# Nanobody substitutions against biotin carboxyl carrier protein

How can a binder grip a surface of exposed backbone, acidic side chains and small hydrophobic patches, when the polar groups already have water for a partner? This site on the biotin carboxyl carrier protein of acetyl-CoA carboxylase, from Bacillota, poses that problem. All structures and outcomes here are computed predictions, untested by experiment.

Target: MLNTAEIIEIIKAVDQSSIQHFELEQASIRLTINKQAATVRQLPEATEAKPESLPARADDLPKREQTVQPAPEQEALQEIVAPMLGTFYAAAEPGGEPLVKVGQTVTAGTVVCVLEAMKLFNEIAAGVDGEIVDVLVSNEEFVEYGQPLFLVKRKP

Starting nanobody: EVQLVESGGGVVQPGGSLRLSCAASGFTGPIPYEYWYRQAAGIERELIASIDDAGTTRYVKSVKGRFTISRDNSENTMYLQMNSLRAEDTGLYYCAKAALSDYYGGGGQRELTLYWGQGTLVTVSS

A model of the two together, with the target as the first chain:
């Protein structure tokens, strides 16, 4: 948990930096700091773009799709963890097709793997709506309780 | 102020090699998962390689055996060594890193933020 002194240090660091937007979430604390939110890319073009008159080829690079500015893209991810220990199987049957693959959209009820312990096979649901970003374990690998199995990009 | 900057892209003949670099700055916490993606024209970005904080690497079939992801913690830099390049490997290559969001919502599941670089172009001319 952050204490008051640590929060003050973070605020000072952000204030003295060129960071425009800072977010921190921890347990029961959410800290958001904005310095000049109004100057971020609000429209598809930056400030000088308006006085820009250089359709020179500029129009042709149709600022439309090339708004790849310094503000990096960020996406929220969530881990799907093993609710029990056991042997990980990516498919419902030996030799079968994997239940999910990277890039696949899942819902909370989608079965993503099977965990086997003591000859009991348990289907594990995703528990979240989103898109599979990564499969963190290999077929037939032993997993422990709480071990991350998948990484999911949550829908906004 | 998180920044990921790729470099090392260029033009190479089929069968050639390139080494991409991803320099990271501005991260203040753990980064359990690090990735390379690529995007060919008209296609969505695809994950091609990953490395976790234990050093475990994984690859998609189309690059397995030809590409090697690695990391130099002393330089805070991730690499993608690409060998035996093919025309199909042409595209924009992005590094991405999933860092903890410092949110612990109870229940043991962690949330992360995936950050992207700007991309470096690799062209394999045939």
């Amino acid at each position: 948990m952050l204490n008051t002194a640590e929060i003050i240090e973070i605020i000072k660091a952000v204030d003295q930096s060129s960071i425009q937007h800072f977010e921190l979430e921890q347990a029961s604390i959410r800290l958001t700091i904005n310095k000049q939110a109004a100057t971020v890319r609000q429209l598809p073009e930056a400030t000088e773009a308006k006085p820009e008159s250089l359709p020179a080829r500029a129009d042709d690079l149709p600022k439309r799709e090339q708004t790849v500015q310094p503000a990096p893209e960020q996406e929220a991810l969530q881990e799907i963890v093993a609710p029990m220990l056991g042997t990980f199987y990516a498919a419902a049957e030996p030799g079968g097709e994997p239940l999910v693959k990277v890039g696949q959209t899942v819902t909370a009820g989608t079965v993503v793997c099977v965990l086997e312990a003591m000859k009991l096979f348990n289907e594990i649901a995703a528990g979240v709506d989103g898109e599979i970003v990564d499969v963190l374990v290999s077929n037939e690998e032993f997993v422990e309780y709480g071990q991350p199995l998948f990484l999911v990009k949550r829908k906004p | 102020e998180v920044q990921l900057v790729e470099s090392g892209g260029g033009v190479v003949q089929p069968g050639g090699s390139l080494r991409l670099s991803c320099a990271a700055s501005g991260f203040t916490g753990p980064i359990p998962y690090e990735y390379w993606y690529r995007q060919a024209a008209g296609i969505e970005r695809e994950l091609i390689a990953s490395i976790d904080d234990a050093g475990t690497t994984r690859y998609v079939k189309s690059v397995k055996g030809r590409f090697t992801i690695s990391r130099d913690n002393s330089e805070n830099t991730m690499y993608l060594q690409m060998n035996s390049l093919r025309a199909e490997d042409t595209g924009l290559y992005y590094c991405a890193k999933a860092a903890l969001s410092d949110y612990y919502g109870g229940g043991g599941q962690r949330e992360l933020t995936l950050y992207w670089g700007q991309g470096t172009l690799v062209t394999v001319s045939s």

Numbering runs sequentially along each chain, without an antibody scheme. Initially, the backbone of binder R110, L112, L114 and W116 pairs with that of target E79, L77, E75 and E73. Each trial alters the best design so far, and only helpful trials are carried forward.

## Trial 1: Q109->M

Q: What does methionine do at this CDR3 position?

A: Predicted affinity is lower. Glutamine hydrogen-bonds to target Q78 and rests against V81, whereas methionine only packs against Q78, apparently a poor exchange.

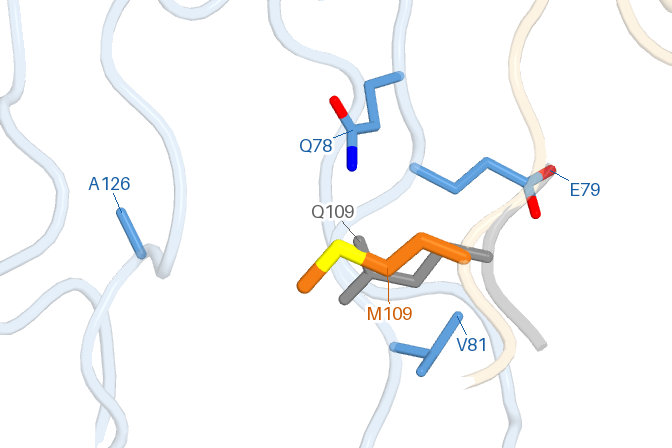
Q109->M, with the old side chain gray, the new orange, and target Q78, E79 and V81 blue. In every panel, a dashed line is a polar contact in that particular model; the text follows the consensus of the predictions, so the two can differ.

## Trial 2: D102->G and Y103->G

Q: What if these CDR3 side chains are removed?

A: The pair is predicted to be harmless, with no gain. Neither position holds a steady target contact before or after.

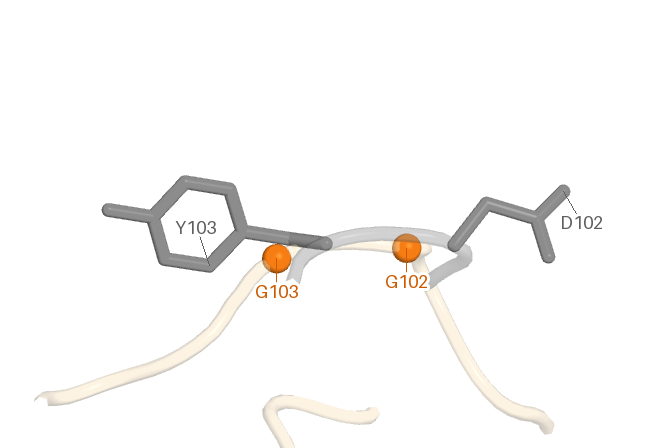
D102->G and Y103->G, with no target residue near enough to draw.

## Trial 3: R58->I and L112->Y

Q: How do isoleucine in CDR2 and tyrosine in CDR3 fare?

A: Predicted affinity is much lower. Previously, R58 hydrogen-bonds to target V135 and S138, and L112 lies against target E79. The variant cannot be placed reliably, and neither substitution can be singled out.

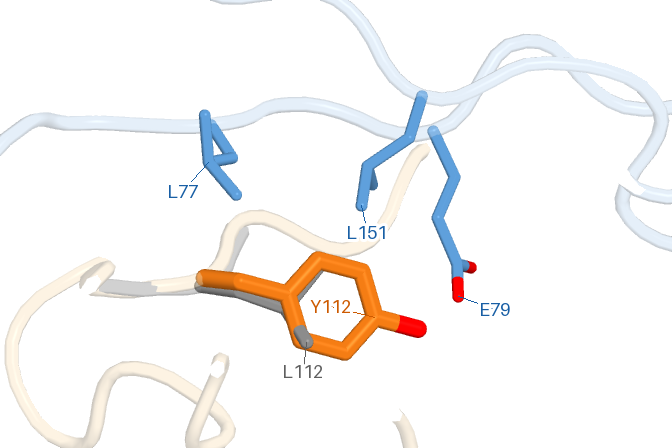
L112->Y overlaid on the earlier pose, near target L77, E79 and L151.

## Trial 4: R110->Y

Q: What happens when a ring replaces this CDR3 charge?

A: The substitution is predicted to be very harmful. Arginine meets target E79 through backbone pairing, packing and a salt bridge; with tyrosine, no dependable pose emerges. The charge pairing probably anchors the loop.

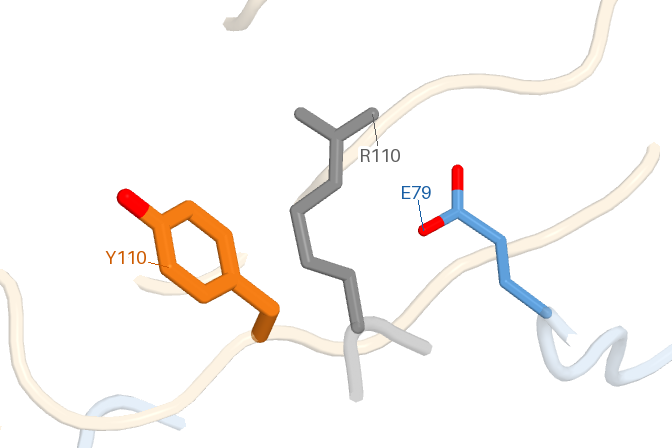
R110->Y overlaid on the earlier pose, beside target E79.

## Trial 5: Q109->G

Q: What if position 109 has no side chain?

A: Predicted affinity is higher, and G109 is kept. The glutamine's bond to target Q78 disappears, but the binder shifts and its R110 gains a backbone hydrogen bond to target E79. Glycine may let the loop settle in a way that glutamine and methionine do not.

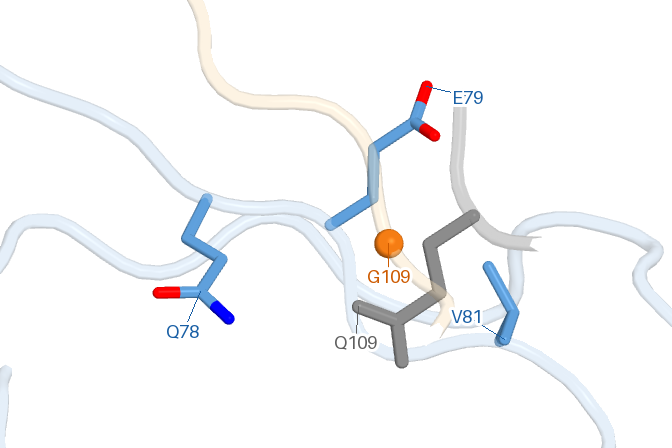
Q109->G beside target Q78, E79 and V81.

## Trial 6: G106->I, G107->N and E111->S

Q: How does this CDR3 combination fare?

A: It is predicted to be helpful, and all three are kept. I106 and N107 now brush target Q78 and V81, respectively. Position 111 trades a salt bridge with target R154 for a hydrogen bond to Q78, which also gains a backbone hydrogen bond from binder R110. A closer fit around Q78 may explain the shared gain.

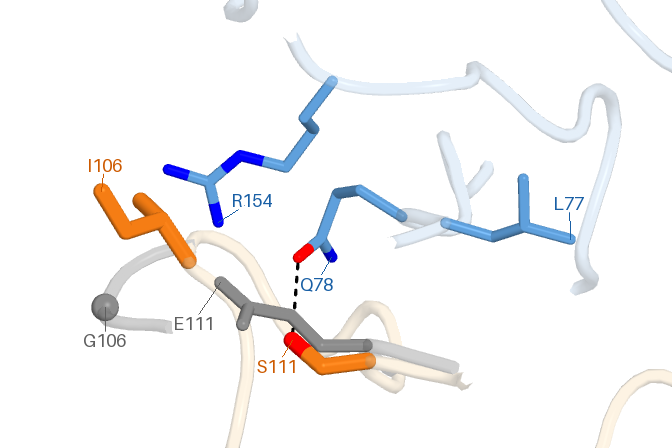
E111->S and G106->I near target L77, Q78 and R154.

## Trial 7: Y35->M, L112->Y and Y115->D

Q: What follows from changing these CDR1 and CDR3 contacts together?

A: Predicted affinity is far lower. The original residues touch target D134 (from Y35), L77 and E79 (from L112), and Q74 (from Y115). The variant has no trustworthy pose. Tyrosine at 112, shared with trial 3, may be too bulky, but is not tested alone.

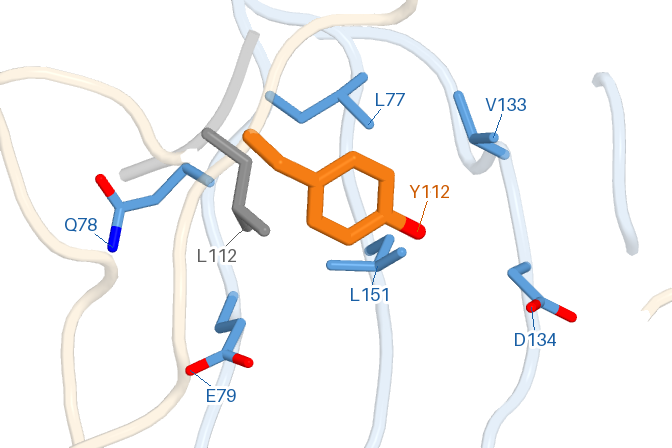
L112->Y overlaid on the earlier pose, near target L77, E79, D134 and L151.

## Trial 8: G109->Q and S111->E

Q: What if both positions revert to their starting residues?

A: This is predicted to be very harmful. Q109 bonds to target Q78 and E111 regains target R154, but binder R110 loses backbone hydrogen bonds to Q78 and E79. The restored side-chain contacts seem not to repay that loss.

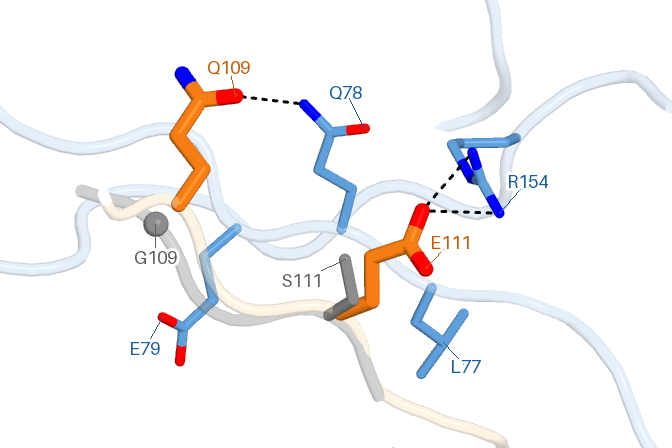
G109->Q and S111->E near target Q78, E79 and R154.

## Trial 9: R58->K

Q: Does the kind of positive side chain matter here?

A: Predicted affinity is about the same, so R58 stays. Arginine only grazes target V135 to V137 in this design, while lysine forms a salt bridge with D134 and bonds to the V135 backbone. Binder L112 loses packing against target L77, perhaps offsetting this.

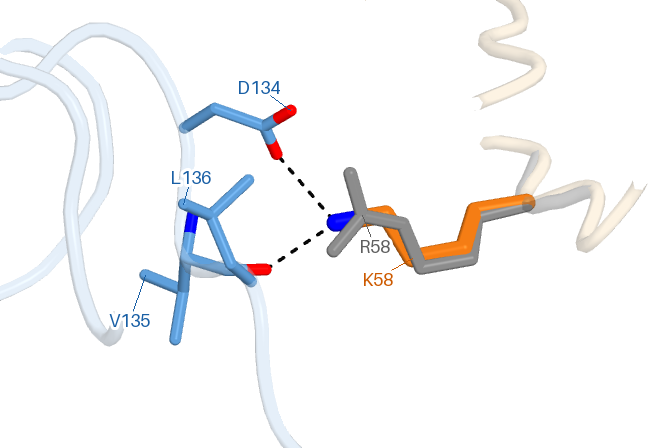
R58->K beside target D134, V135 and L136.

## Trial 10: A98->V and T113->Y

Q: What do larger residues do at these CDR3 positions?

A: Predicted affinity is much lower. V98 presses against target L77, which alanine hardly reaches, and position 113 moves from target Q74 to E75 and A76. Binder W116 loses packing against target E73, suggesting that the bulk disturbs the paired strand.

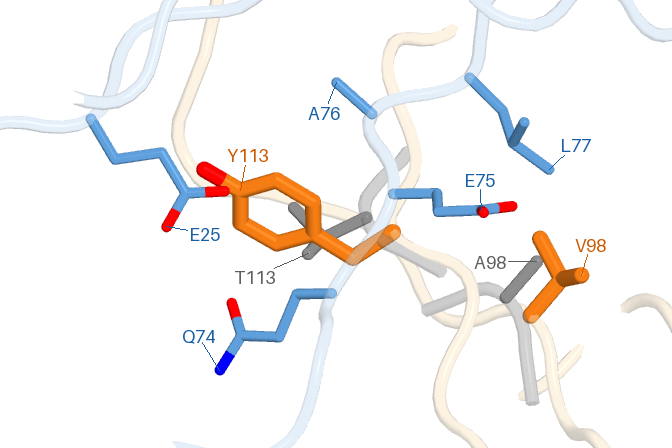
A98->V and T113->Y near target Q74, E75, A76 and L77.

## Trial 11: T113->Y

Q: What does this tyrosine do alone?

A: It is predicted to be harmful. Packing moves from target Q74 to A76, and binder W116 loses its backbone pairing with target E73. The drop is smaller than in trial 10, so V98 probably adds harm there.

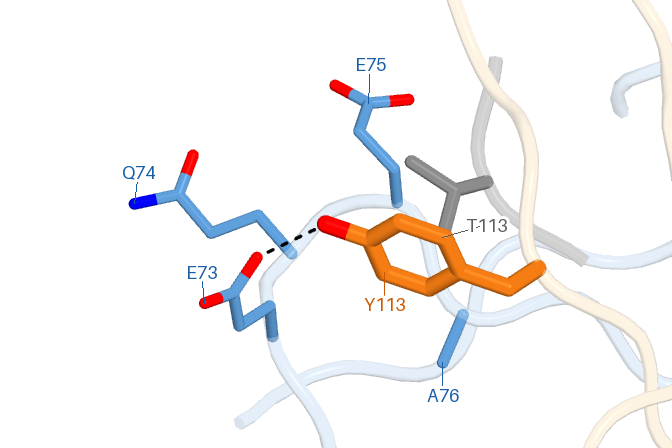
T113->Y beside target E73, Q74, E75 and A76.

## Trial 12: T56->R and Y104->S

Q: How does a CDR2 charge fare alongside a smaller CDR3 residue?

A: Predicted affinity is higher, and both are kept. Where threonine has no stable contact, R56 forms a salt bridge with target E141. Position 104 has no lasting contact either way, so the bridge is the likelier cause, though it is not isolated.

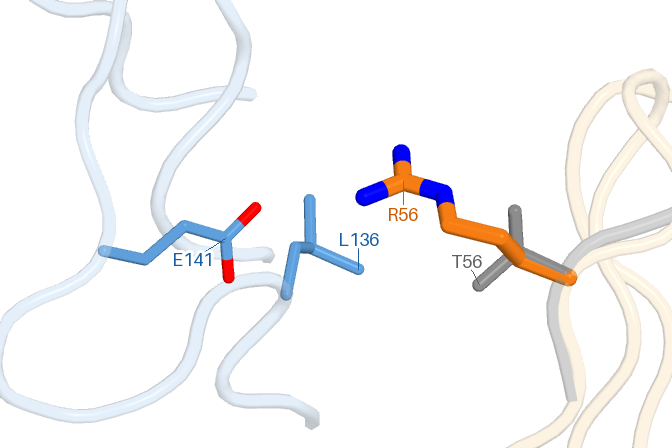
T56->R near target L136 and E141.

## Trial 13: I106->G and N107->G

Q: What if these positions return to glycine?

A: The pair is predicted to be harmful. In the best design so far, I106 packs against target Q78 and V128; glycine offers a backbone hydrogen bond to Q78 instead. Position 107 makes only glancing contact in both. Lost packing or a floppier loop could be responsible.

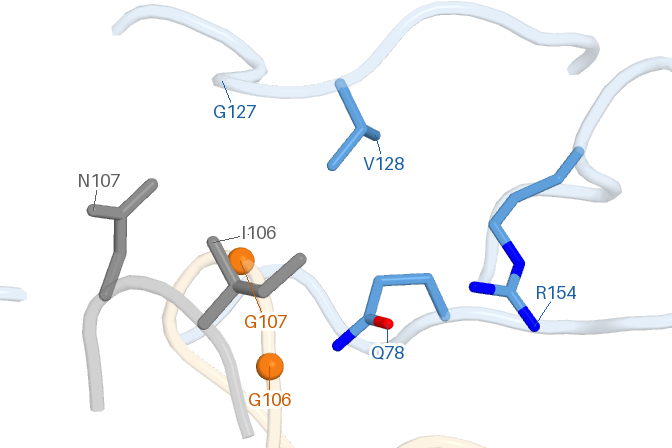
I106->G and N107->G near target Q78, G127 and V128.

## Trial 14: Y33->F

Q: Does this CDR1 hydroxyl matter?

A: Removing it is predicted to be harmless but brings no gain, so Y33 stays. The hydrogen bond to target E79 goes, while the ring still covers L136 and L151. Hydrophobic packing may be its main job.

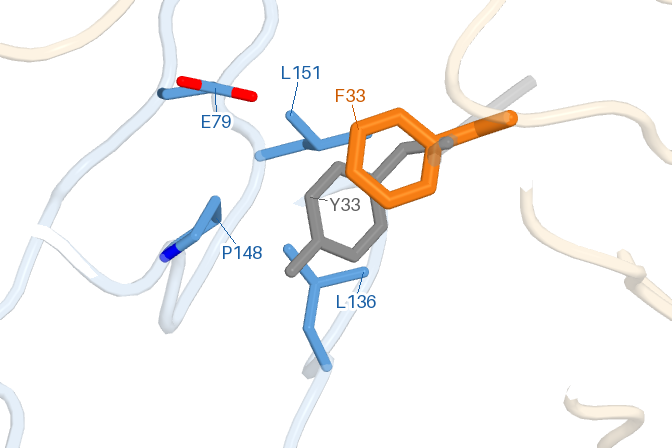
Y33->F beside target E79, L136 and L151.

## Trial 15: A98->I, I106->G and S111->E

Q: What does isoleucine at 98 do alongside these reversions?

A: Together they are predicted to be very harmful. I98 gains packing against target L77 and E111 bridges to target R154, but binder positions 106, 109 and 111 lose contacts with target Q78. Those losses plausibly outweigh the gains.

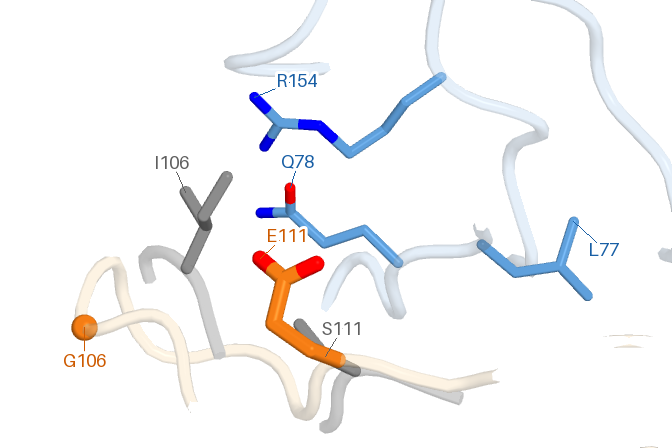
I106->G and S111->E near target L77, Q78 and R154.

## Trial 16: R56->F, I106->G and S111->E

Q: What if phenylalanine at 56 accompanies the same reversions?

A: Predicted affinity is lower. Uncharged F56 loses the bridge to target E141, G106 loses packing against target Q78 and V128, and E111 swaps Q78 for target R154. Any of these could contribute.

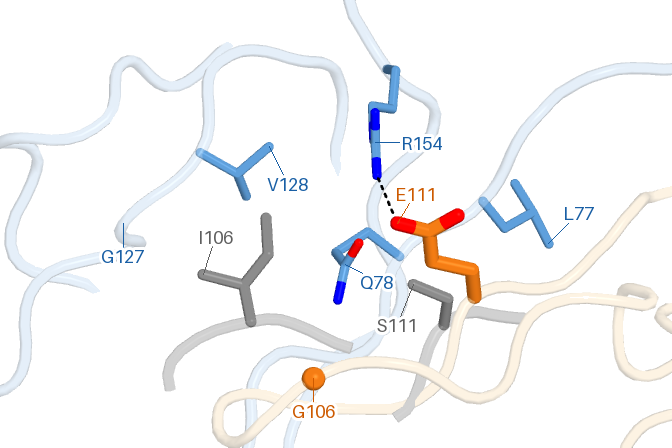
S111->E and I106->G near target Q78, V128 and R154.

## Trial 17: S111->H

Q: How does histidine compare with serine?

A: It is predicted to be harmful. The ring leans against target Q78 in place of serine's hydrogen bond, and binder I106, G109 and R110 lose contacts with Q78 as the pose moves. Histidine seems too large here.

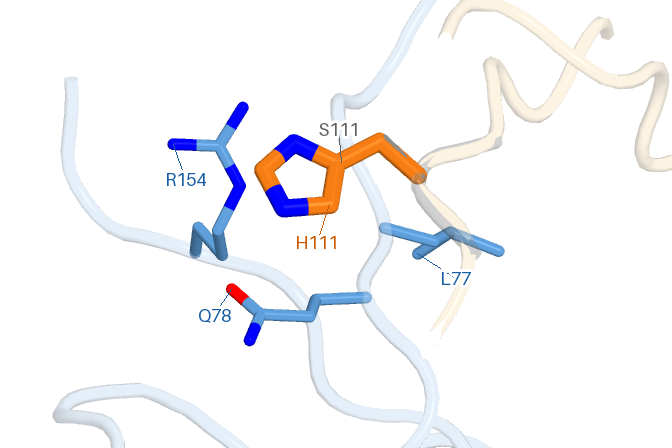
S111->H near target L77, Q78 and R154.

## What this target wants

The overall best comes from trial 12 and carries T56->R, Y104->S, G106->I, G107->N, Q109->G and E111->S. Its predicted affinity is much higher than the starting design's, and its interface is modelled with confidence.

Final nanobody: EVQLVESGGGVVQPGGSLRLSCAASGFTGPIPYEYWYRQAAGIERELIASIDDAGRTRYVKSVKGRFTISRDNSENTMYLQMNSLRAEDTGLYYCAKAALSDYSGINGGRSLTLYWGQGTLVTVSS

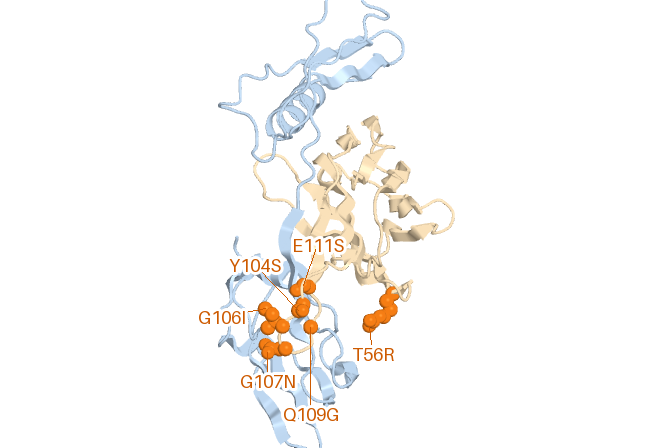
The final complex, with the target pale blue, the binder pale orange and the substituted side chains as orange spheres.

The predictions favor a binder strand, from R110 to W116, paired with the target backbone from E79 to E73, with arginine at 110 meeting the charge of E79. Around target Q78, they favor glycine at 109 and small, polar serine at 111, with I106 and N107 preferred to a pair of glycines.

Elsewhere, the favored design sets R56 against target E141 and Y35 against target D134. Arginine or lysine serves at 58, and tyrosine or phenylalanine at 33 covers target L136 and L151.

The predictions argue against methionine at 109, tyrosine at 110 or 113, and histidine at 111. Combined substitutions also cast doubt on glutamate at 111, tyrosine at 112 and larger residues at 98. An added contact appears to be a poor bargain when it costs backbone hydrogen bonds along the strand.